# Shaping a nanobody loop against a helix-turn-helix regulator

A lysine projects from a helix of the target, placing a positive charge beside a patch of leucine and alanine side chains. The target is a helix-turn-helix transcriptional regulator from Alphaproteobacteria, possibly a single domain of it, and the binder is a nanobody. All structures and outcomes here are computed: each verdict rests on the score of a predicted interface, with no assay behind it.

Target sequence: MSLDTEGVTITAGQMKAARALLGMSGEGLAKLSGVSLVTIRRAESARGLAGMMRANADAIRRALNAAGIGFIPENGGGAGVRLRKPGEQH

Starting nanobody: QVQLVESGGGLVQAGDSLRLSCAASGRTSDIYMMAWFRQAPGKEREFVAAIRWSGGSTYYADSVRGRFTISKDNAKNTVNLRMNSLKSEDTAIYYCAASDIGFRGPGGIRRLYFYWGQGTQVTVSS

Predicted structure:
């Protein structure tokens, strides 16, 4: 059994913000990431990502990144997220 | 759960137009987005165009913007691709795809599409 510690680059705040930007449900993220809905709901609860396996955190990050999310690391300011602009036009 | 069937492919001359159609069946009420992707020999499948099932917002790859038009008919559960000013580099198998995940982001991300048709060949000769 291993615990996710080093290399986790997504915070609970980033995860919640990313889903909101995408308008994506927890069920949608579960389908896209392969991580159970229960695990996703726990990660977004008051407990945050504490105790989450690295593999699950990585899968969630990869799924959100694949859906168009750019992650902004905590670098003296707060960690954040943005929608990447791959040339989408109205 | 959702089945997709493309039609309308064929052999055309450069400069011609062609219209592809994709019919969806099954659990079509779950569709949020439909798209066309294409795959030329030896290349990865690439995004062409997408349309949001509700509201009808459209998205296009830069290589086809201004030449291709995606449209839908919700009553018939179909999506269409009108391809004008065809070039030899448009030669590919064209695939219809559907997503049942709600999202607001760009429509051109292949991983968001879980249902795929068999493809229809478009060949553009000079």
């Amino acid at each position: 059994m291993s615990l996710d510690t080093e290399g986790v680059t997504i915070t609970a705040g980033q995860m919640k913000a990313a889903r909101a930007l995408l308008g994506m449900s927890g069920e949608g993220l579960a389908k896209l990431s392969g991580v159970s809905l229960v695990t996703i709901r726990r990660a977004e609860s008051a407990r945050g990502l504490a105790g989450m396996m690295r593999a699950n955190a990585d899968a969630i990050r990869r799924a959100l990144n694949a859906a168009g999310i750019g992650f902004i690391p905590e670098n003296g300011g707060g960690a954040g997220v943005r929608l990447r602009k791959p040339g989408e036009q109205h | 759960q959702v089945q997709l069937v493309e039609s309308g492919g064929g052999l055309v001359q450069a400069g011609d137009s062609l219209r592809l159609s994709c019919a969806a069946s099954g659990r079509t009420s779950d569709i949020y987005m439909m798209a066309w992707f294409r795959q030329a020999p030896g290349k990865e499948r690439e995004f062409v165009a997408a349309i949001r099932w509700s509201g009808g917002s459209t998205y296009y790859a830069d290589s086809v913007r201004g030449r291709f038009t995606i449209s839908k008919d919700n009553a018939k559960n179909t999506v269409n691709l009108r391809m004008n000013s065809l070039k030899s580099e448009d030669t590919a198998i064209y695939y219809c795809a559907a997503s049942d995940i709600g999202f607001r982001g760009p429509g051109g991300i292949r991983r968001l599409y879980f249902y795929w048709g068999q493809g229809t060949q478009v060949t553009v000769s000079s």

Numbering runs sequentially along each chain and follows no antibody scheme. The starting nanobody meets the target through its CDR3 loop. Its Asp100 forms a salt bridge with that lysine, target Lys31, while Ile101, Leu112 and Phe114 gather around target Leu32. Arg104 and Arg111 hydrogen-bond to the target backbone, and Pro106 and Ile109 add nonpolar contacts. Each round changes the nanobody and is compared with the parent sequence, the best design so far.

## Round 1: p.Tyr59Leu/p.Phe114Leu

The change p.Tyr59Leu/p.Phe114Leu is predicted to be damaging. In the parent sequence, Phe114 rests against target Lys31 and Leu32, while Tyr59 in CDR2 has no lasting contact. The variant cannot be placed reliably, so its contacts are unknown, and neither substitution is kept.

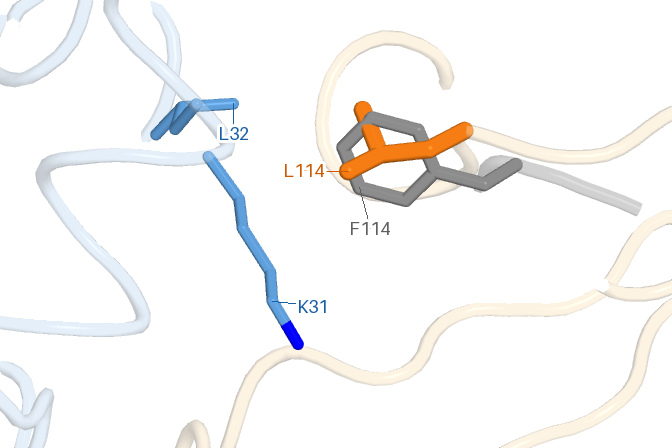
The change p.Phe114Leu is shown with the old side chain in gray, the new one in orange, and target Lys31 and Leu32 in blue. In every panel, a dashed line is a polar contact in that particular model; the text follows the consensus of the predictions, so the two can differ.

## Round 2: p.Tyr32Lys/p.Ile109Trp

With p.Tyr32Lys/p.Ile109Trp, the modelled interface improves. Ile109 touched target Ala66 and Ala67, whereas the broad indole of Trp109 spans target Ala67, Gly68, Arg84, Lys85 and Pro86. Nearby contacts rearrange, with Pro106 giving up target Pro86. Nanobody position 32, in CDR1, makes no consistent contact before or after, so tryptophan is the likelier contributor, though it is not tested alone. Both substitutions carry forward.

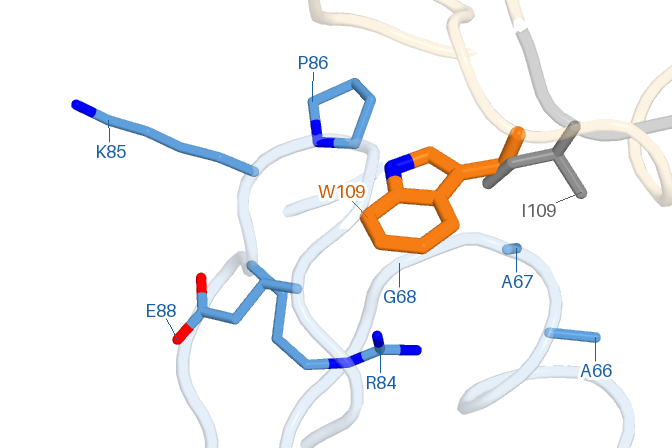
The change p.Ile109Trp appears among target residues including Ala67, Gly68, Arg84, Lys85 and Pro86.

## Round 3: p.Phe114Leu

On its own, p.Phe114Leu is inferior by the score. Leucine loses the contacts that phenylalanine made with target Lys31 and Leu32, although Ile101 picks up the latter. The smaller side chain apparently lacks the ring's reach, and Phe114 stays.

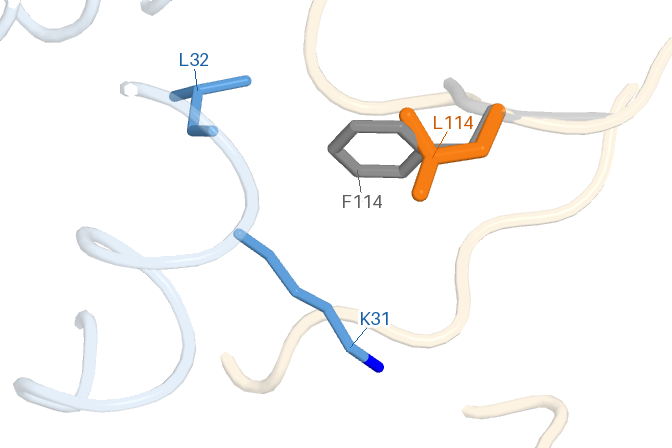
The change p.Phe114Leu is drawn beside target Lys31 and Leu32.

## Round 4: p.Gly102Asn/p.Phe114Trp

The modelled interface deteriorates sharply with p.Gly102Asn/p.Phe114Trp. Asn102, like glycine, only grazes target Gly23, Met24 and Ser25. Trp114 retains target Lys31 but loses Leu32, suggesting that the larger ring fits poorly. The pair is dropped.

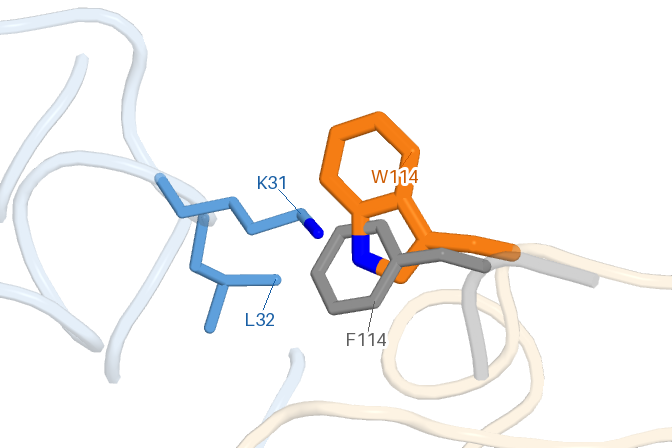
The change p.Phe114Trp is shown with target Lys31 and Leu32.

## Round 5: p.Ile101Leu/p.Arg111Tyr

The pair p.Ile101Leu/p.Arg111Tyr is predicted to be damaging. Leu101 preserves isoleucine's contacts with target Gly28 and Lys31. Tyr111 still meets target Ala66 but lacks arginine's hydrogen bond to the backbone of target Leu32. Either that loss or the altered side-chain shapes could be responsible, and the parent sequence stands.

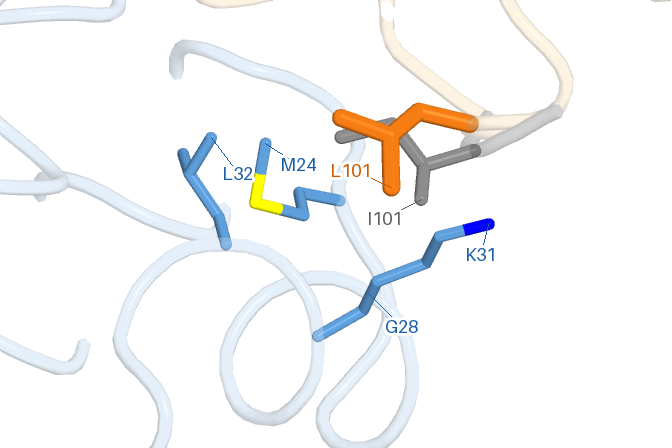
The change p.Ile101Leu appears with target Met24, Gly28, Lys31 and Leu32.

## Round 6: p.Asp100Glu

By the score, p.Asp100Glu is inferior. Both acids form the salt bridge with target Lys31, and Ile101 even gains target Met24 and Leu32, so the contacts do not explain the decline. Glutamate's extra methylene may make the pairing less comfortable. Asp100 remains.

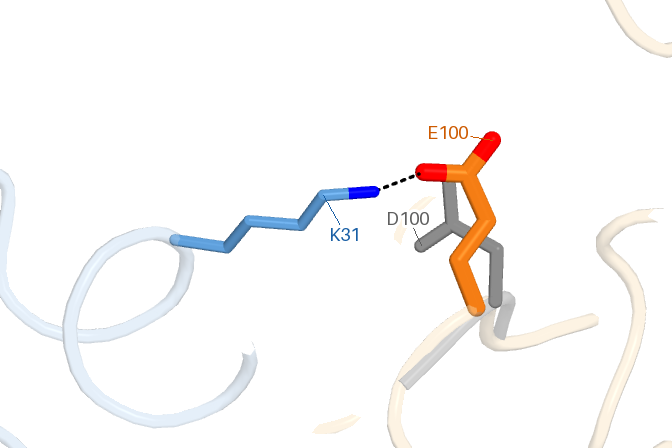
The change p.Asp100Glu is drawn with target Lys31.

## Round 7: p.Asp100Tyr/p.Ile101His

The change p.Asp100Tyr/p.Ile101His is predicted to be severely damaging. It removes the charge that paired with target Lys31 and puts a polar ring where isoleucine lay against target Gly28 and Lys31. Either could matter, but no dependable arrangement of the complex emerges. Neither is retained.

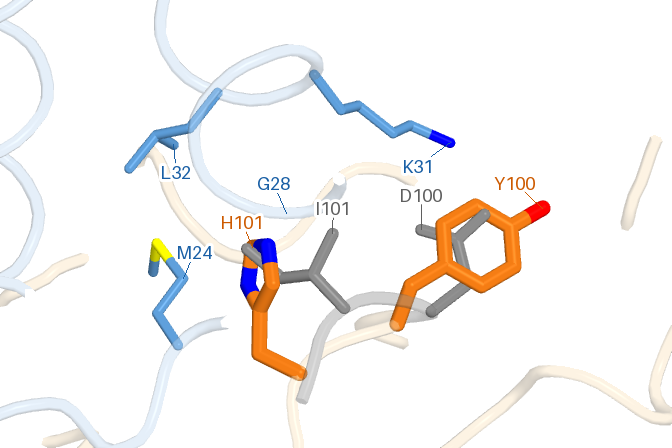
The p.Asp100Tyr/p.Ile101His variant is laid onto the earlier design's pose, beside target Met24, Gly28, Lys31 and Leu32.

## Round 8: p.Arg104Tyr/p.Trp109Pro

Under p.Arg104Tyr/p.Trp109Pro, the modelled interface deteriorates. The nanobody shifts, and position 104 leaves target Ala20, Leu22 and Gly23 for a backbone hydrogen bond with target Ala67 and contact with Leu83. Pro109 keeps none of tryptophan's contacts, a plausible cost that cannot be separated from the shift. The parent sequence is unchanged.

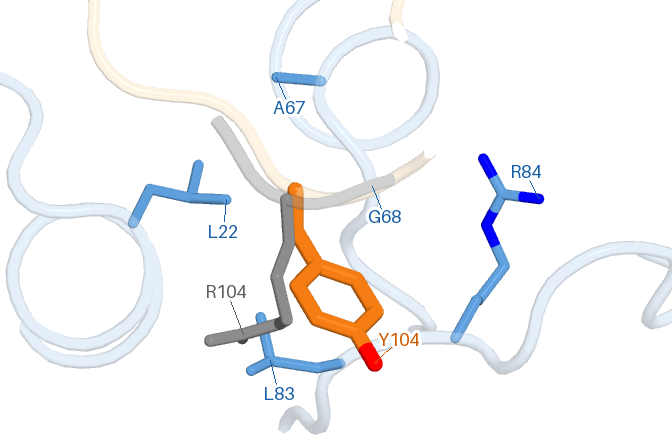
The change p.Arg104Tyr is shown with the old binder laid onto the new pose, near target Leu22, Ala67, Gly68, Leu83 and Arg84.

## Round 9: p.Gly107Pro/p.Arg111Val

The pair p.Gly107Pro/p.Arg111Val is predicted to be advantageous. Val111 trades arginine's hydrogen bond for nonpolar packing across target Leu32, Ala66 and Ala67. Pro107 has no persistent contact but may stiffen the loop. Meanwhile, Gly105 gains a backbone hydrogen bond with target Leu22, Pro106 reaches target Leu83, and Leu112 loosens from target Ala67. The credit cannot be divided, and both substitutions enter the parent sequence.

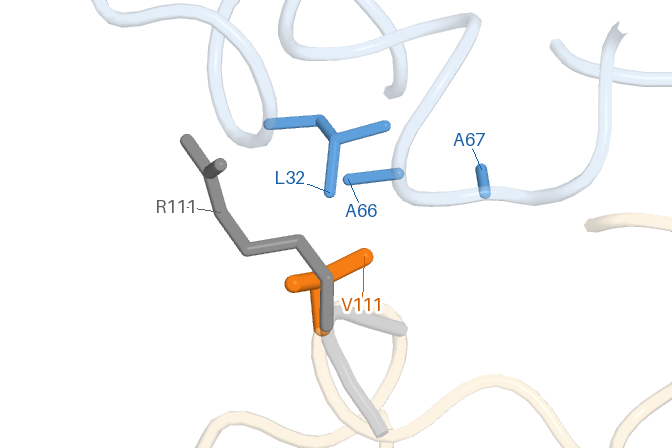
The change p.Arg111Val appears beside target Leu32, Ala66 and Ala67.

## Round 10: p.Arg104Ser

The single change p.Arg104Ser is superior by the score. Position 104 keeps its backbone hydrogen bond with target Leu22, and its packing against target Gly23 gives way to another bond between backbones. A small side chain probably lets the two main chains align more closely. Ser104 is adopted.

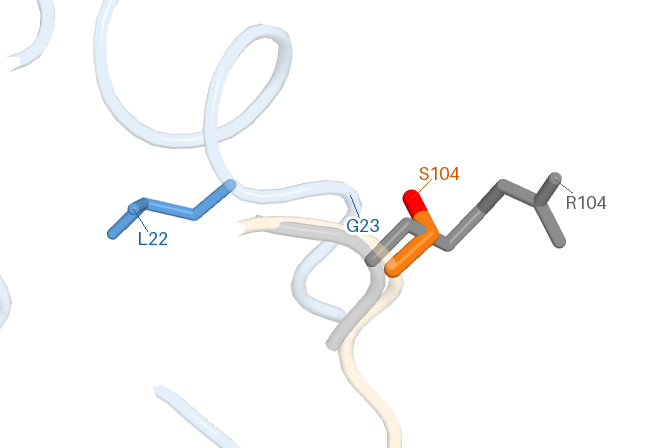
The change p.Arg104Ser is drawn with target Leu22 and Gly23.

## Round 11: p.Gly55Ser/p.Gly102Asn

The combination p.Gly55Ser/p.Gly102Asn is predicted to be tolerated, with essentially no difference. Position 55 in CDR2 has no stable contact as either residue, and position 102 still only brushes target Gly23 to Ser25. Both glycines stay.

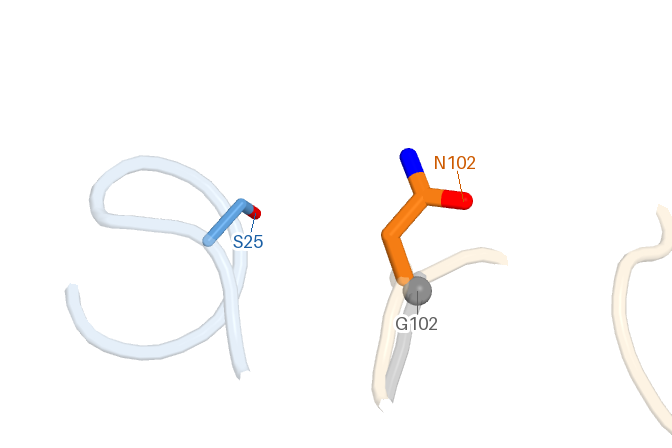
The change p.Gly102Asn is shown near target Ser25.

## Round 12: p.Gly102Asn

Alone, p.Gly102Asn leaves the score about level. Its contacts remain marginal, and it is not adopted. This points to Trp114 as the likelier problem in round 4, although the parent sequence differed then.

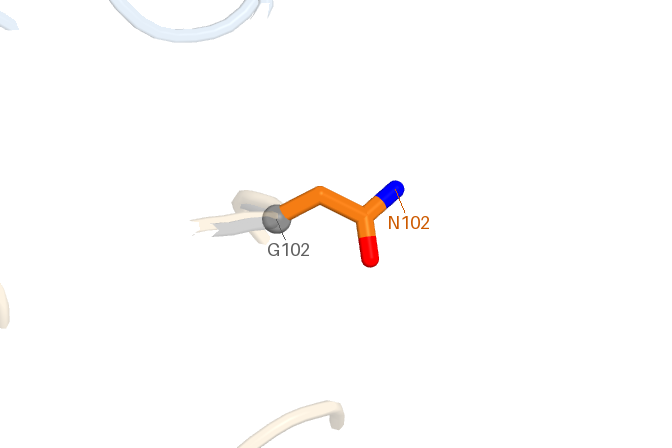
The change p.Gly102Asn is shown with no target residue close enough to draw.

## Round 13: p.Pro106Met/p.Leu112Gly

With p.Pro106Met/p.Leu112Gly, the design is far inferior by the score. Pro106 lay against target Leu83, and Leu112 skimmed target Met24 and Ala67. The variant has no trustworthy placement to inspect, but removing a proline while adding a glycine may leave the loop too flexible. Both substitutions are discarded.

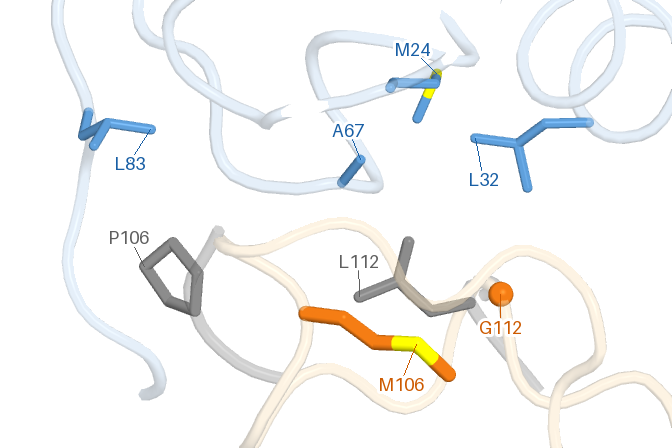
The change p.Pro106Met/p.Leu112Gly appears with target Met24, Leu32, Ala67 and Leu83.

## Round 14: p.Gly105Thr/p.Tyr115Phe

The modelled interface deteriorates after p.Gly105Thr/p.Tyr115Phe. Thr105 touches target Leu22 and Leu83 but loses glycine's backbone hydrogen bond, and Pro106 loses its own hold on that Leu83. Position 115 stays at the fringe of target Lys31. A branched residue at 105 may distort the turn, and the pair is set aside.

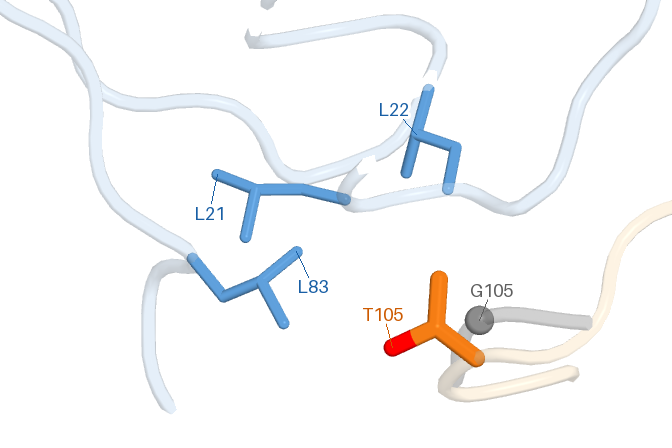
The change p.Gly105Thr is drawn beside target Leu21, Leu22 and Leu83.

## Round 15: p.Gly105Met/p.Phe114Trp

The pair p.Gly105Met/p.Phe114Trp is predicted to be strongly damaging. Met105 preserves the backbone bond with target Leu22, so that bond does not require glycine. Trp114 again loses target Leu32, which makes it a suspect without clearing methionine. Neither carries forward.

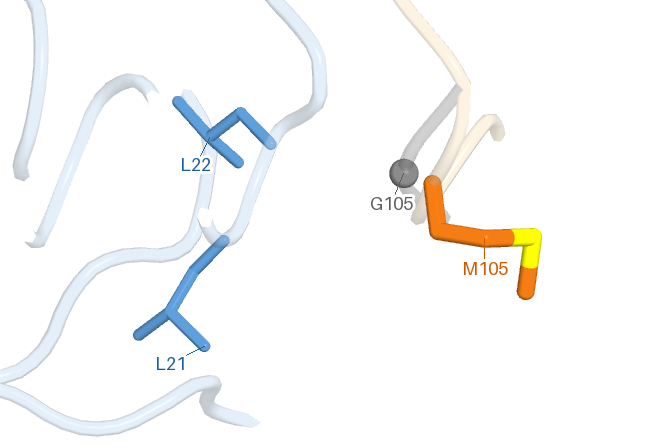
The change p.Gly105Met is shown with target Leu21 and Leu22.

## Round 16: p.Asp100Glu/p.Ser104Lys

By the score, p.Asp100Glu/p.Ser104Lys is greatly inferior. The salt bridge persists, but Lys104 merely leans on target Gly23, where serine formed a backbone bond. Ile101 loses target Lys31 and Val111 loses target Ala67. New contacts, including a backbone bond from Gly102 to target Ser25, apparently do not compensate. The parent sequence is retained.

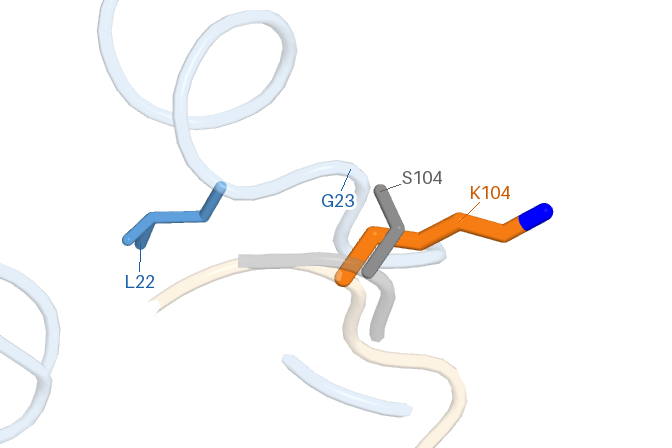
The change p.Ser104Lys appears beside target Leu22 and Gly23.

## Round 17: p.Asp100Glu

When p.Asp100Glu is made alone in this parent sequence, the modelled interface deteriorates steeply. Glutamate could therefore account for much of the loss in round 16. The bridge to target Lys31 survives and Ile101 gains target Leu32, so the contacts again offer no clear cause. Asp100 stays.

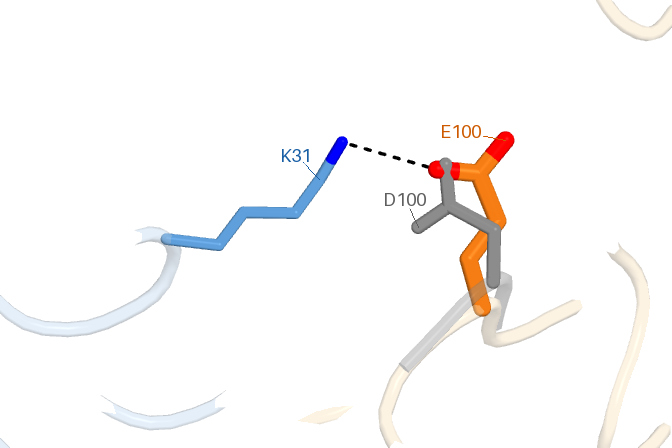
The change p.Asp100Glu is shown next to target Lys31.

## What the target wants from a binder

The best design is the one from round 10, carrying p.Tyr32Lys/p.Arg104Ser/p.Gly107Pro/p.Ile109Trp/p.Arg111Val. It is far superior to the start by the score, and its interface is predicted with confidence.

Final nanobody: QVQLVESGGGLVQAGDSLRLSCAASGRTSDIKMMAWFRQAPGKEREFVAAIRWSGGSTYYADSVRGRFTISKDNAKNTVNLRMNSLKSEDTAIYYCAASDIGFSGPPGWRVLYFYWGQGTQVTVSS

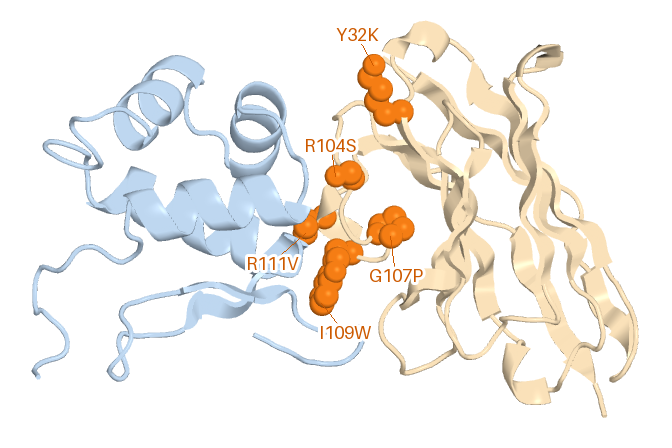
The whole final complex shows the target in pale blue and the binder in pale orange, with side chains that differ from the start as orange spheres.

The predictions favor an interface carried by CDR3. Around target Lys31 and Leu32, they prefer a short acid at nanobody position 100, isoleucine at 101 and a phenyl ring at 114. Along the backbone of target Leu22 and Gly23, they favor small residues, Ser104 and Gly105, that bond through their own main chain, followed by Pro106 against target Leu83. They also favor a broad aromatic at 109, covering target Ala67, Gly68 and Arg84 to Pro86, and a compact nonpolar residue at 111, although each arrived with a partner substitution.

The predictions argue most directly against lengthening Asp100 to glutamate or shrinking Phe114 to leucine. Paired changes also caution against tryptophan at 114, bulk at 105, and removing Pro106 together with Leu112. The substitutions tried at 55 and 102 appear to offer little. At this site, even a conservative change that keeps its salt bridge can give a much poorer modelled interface.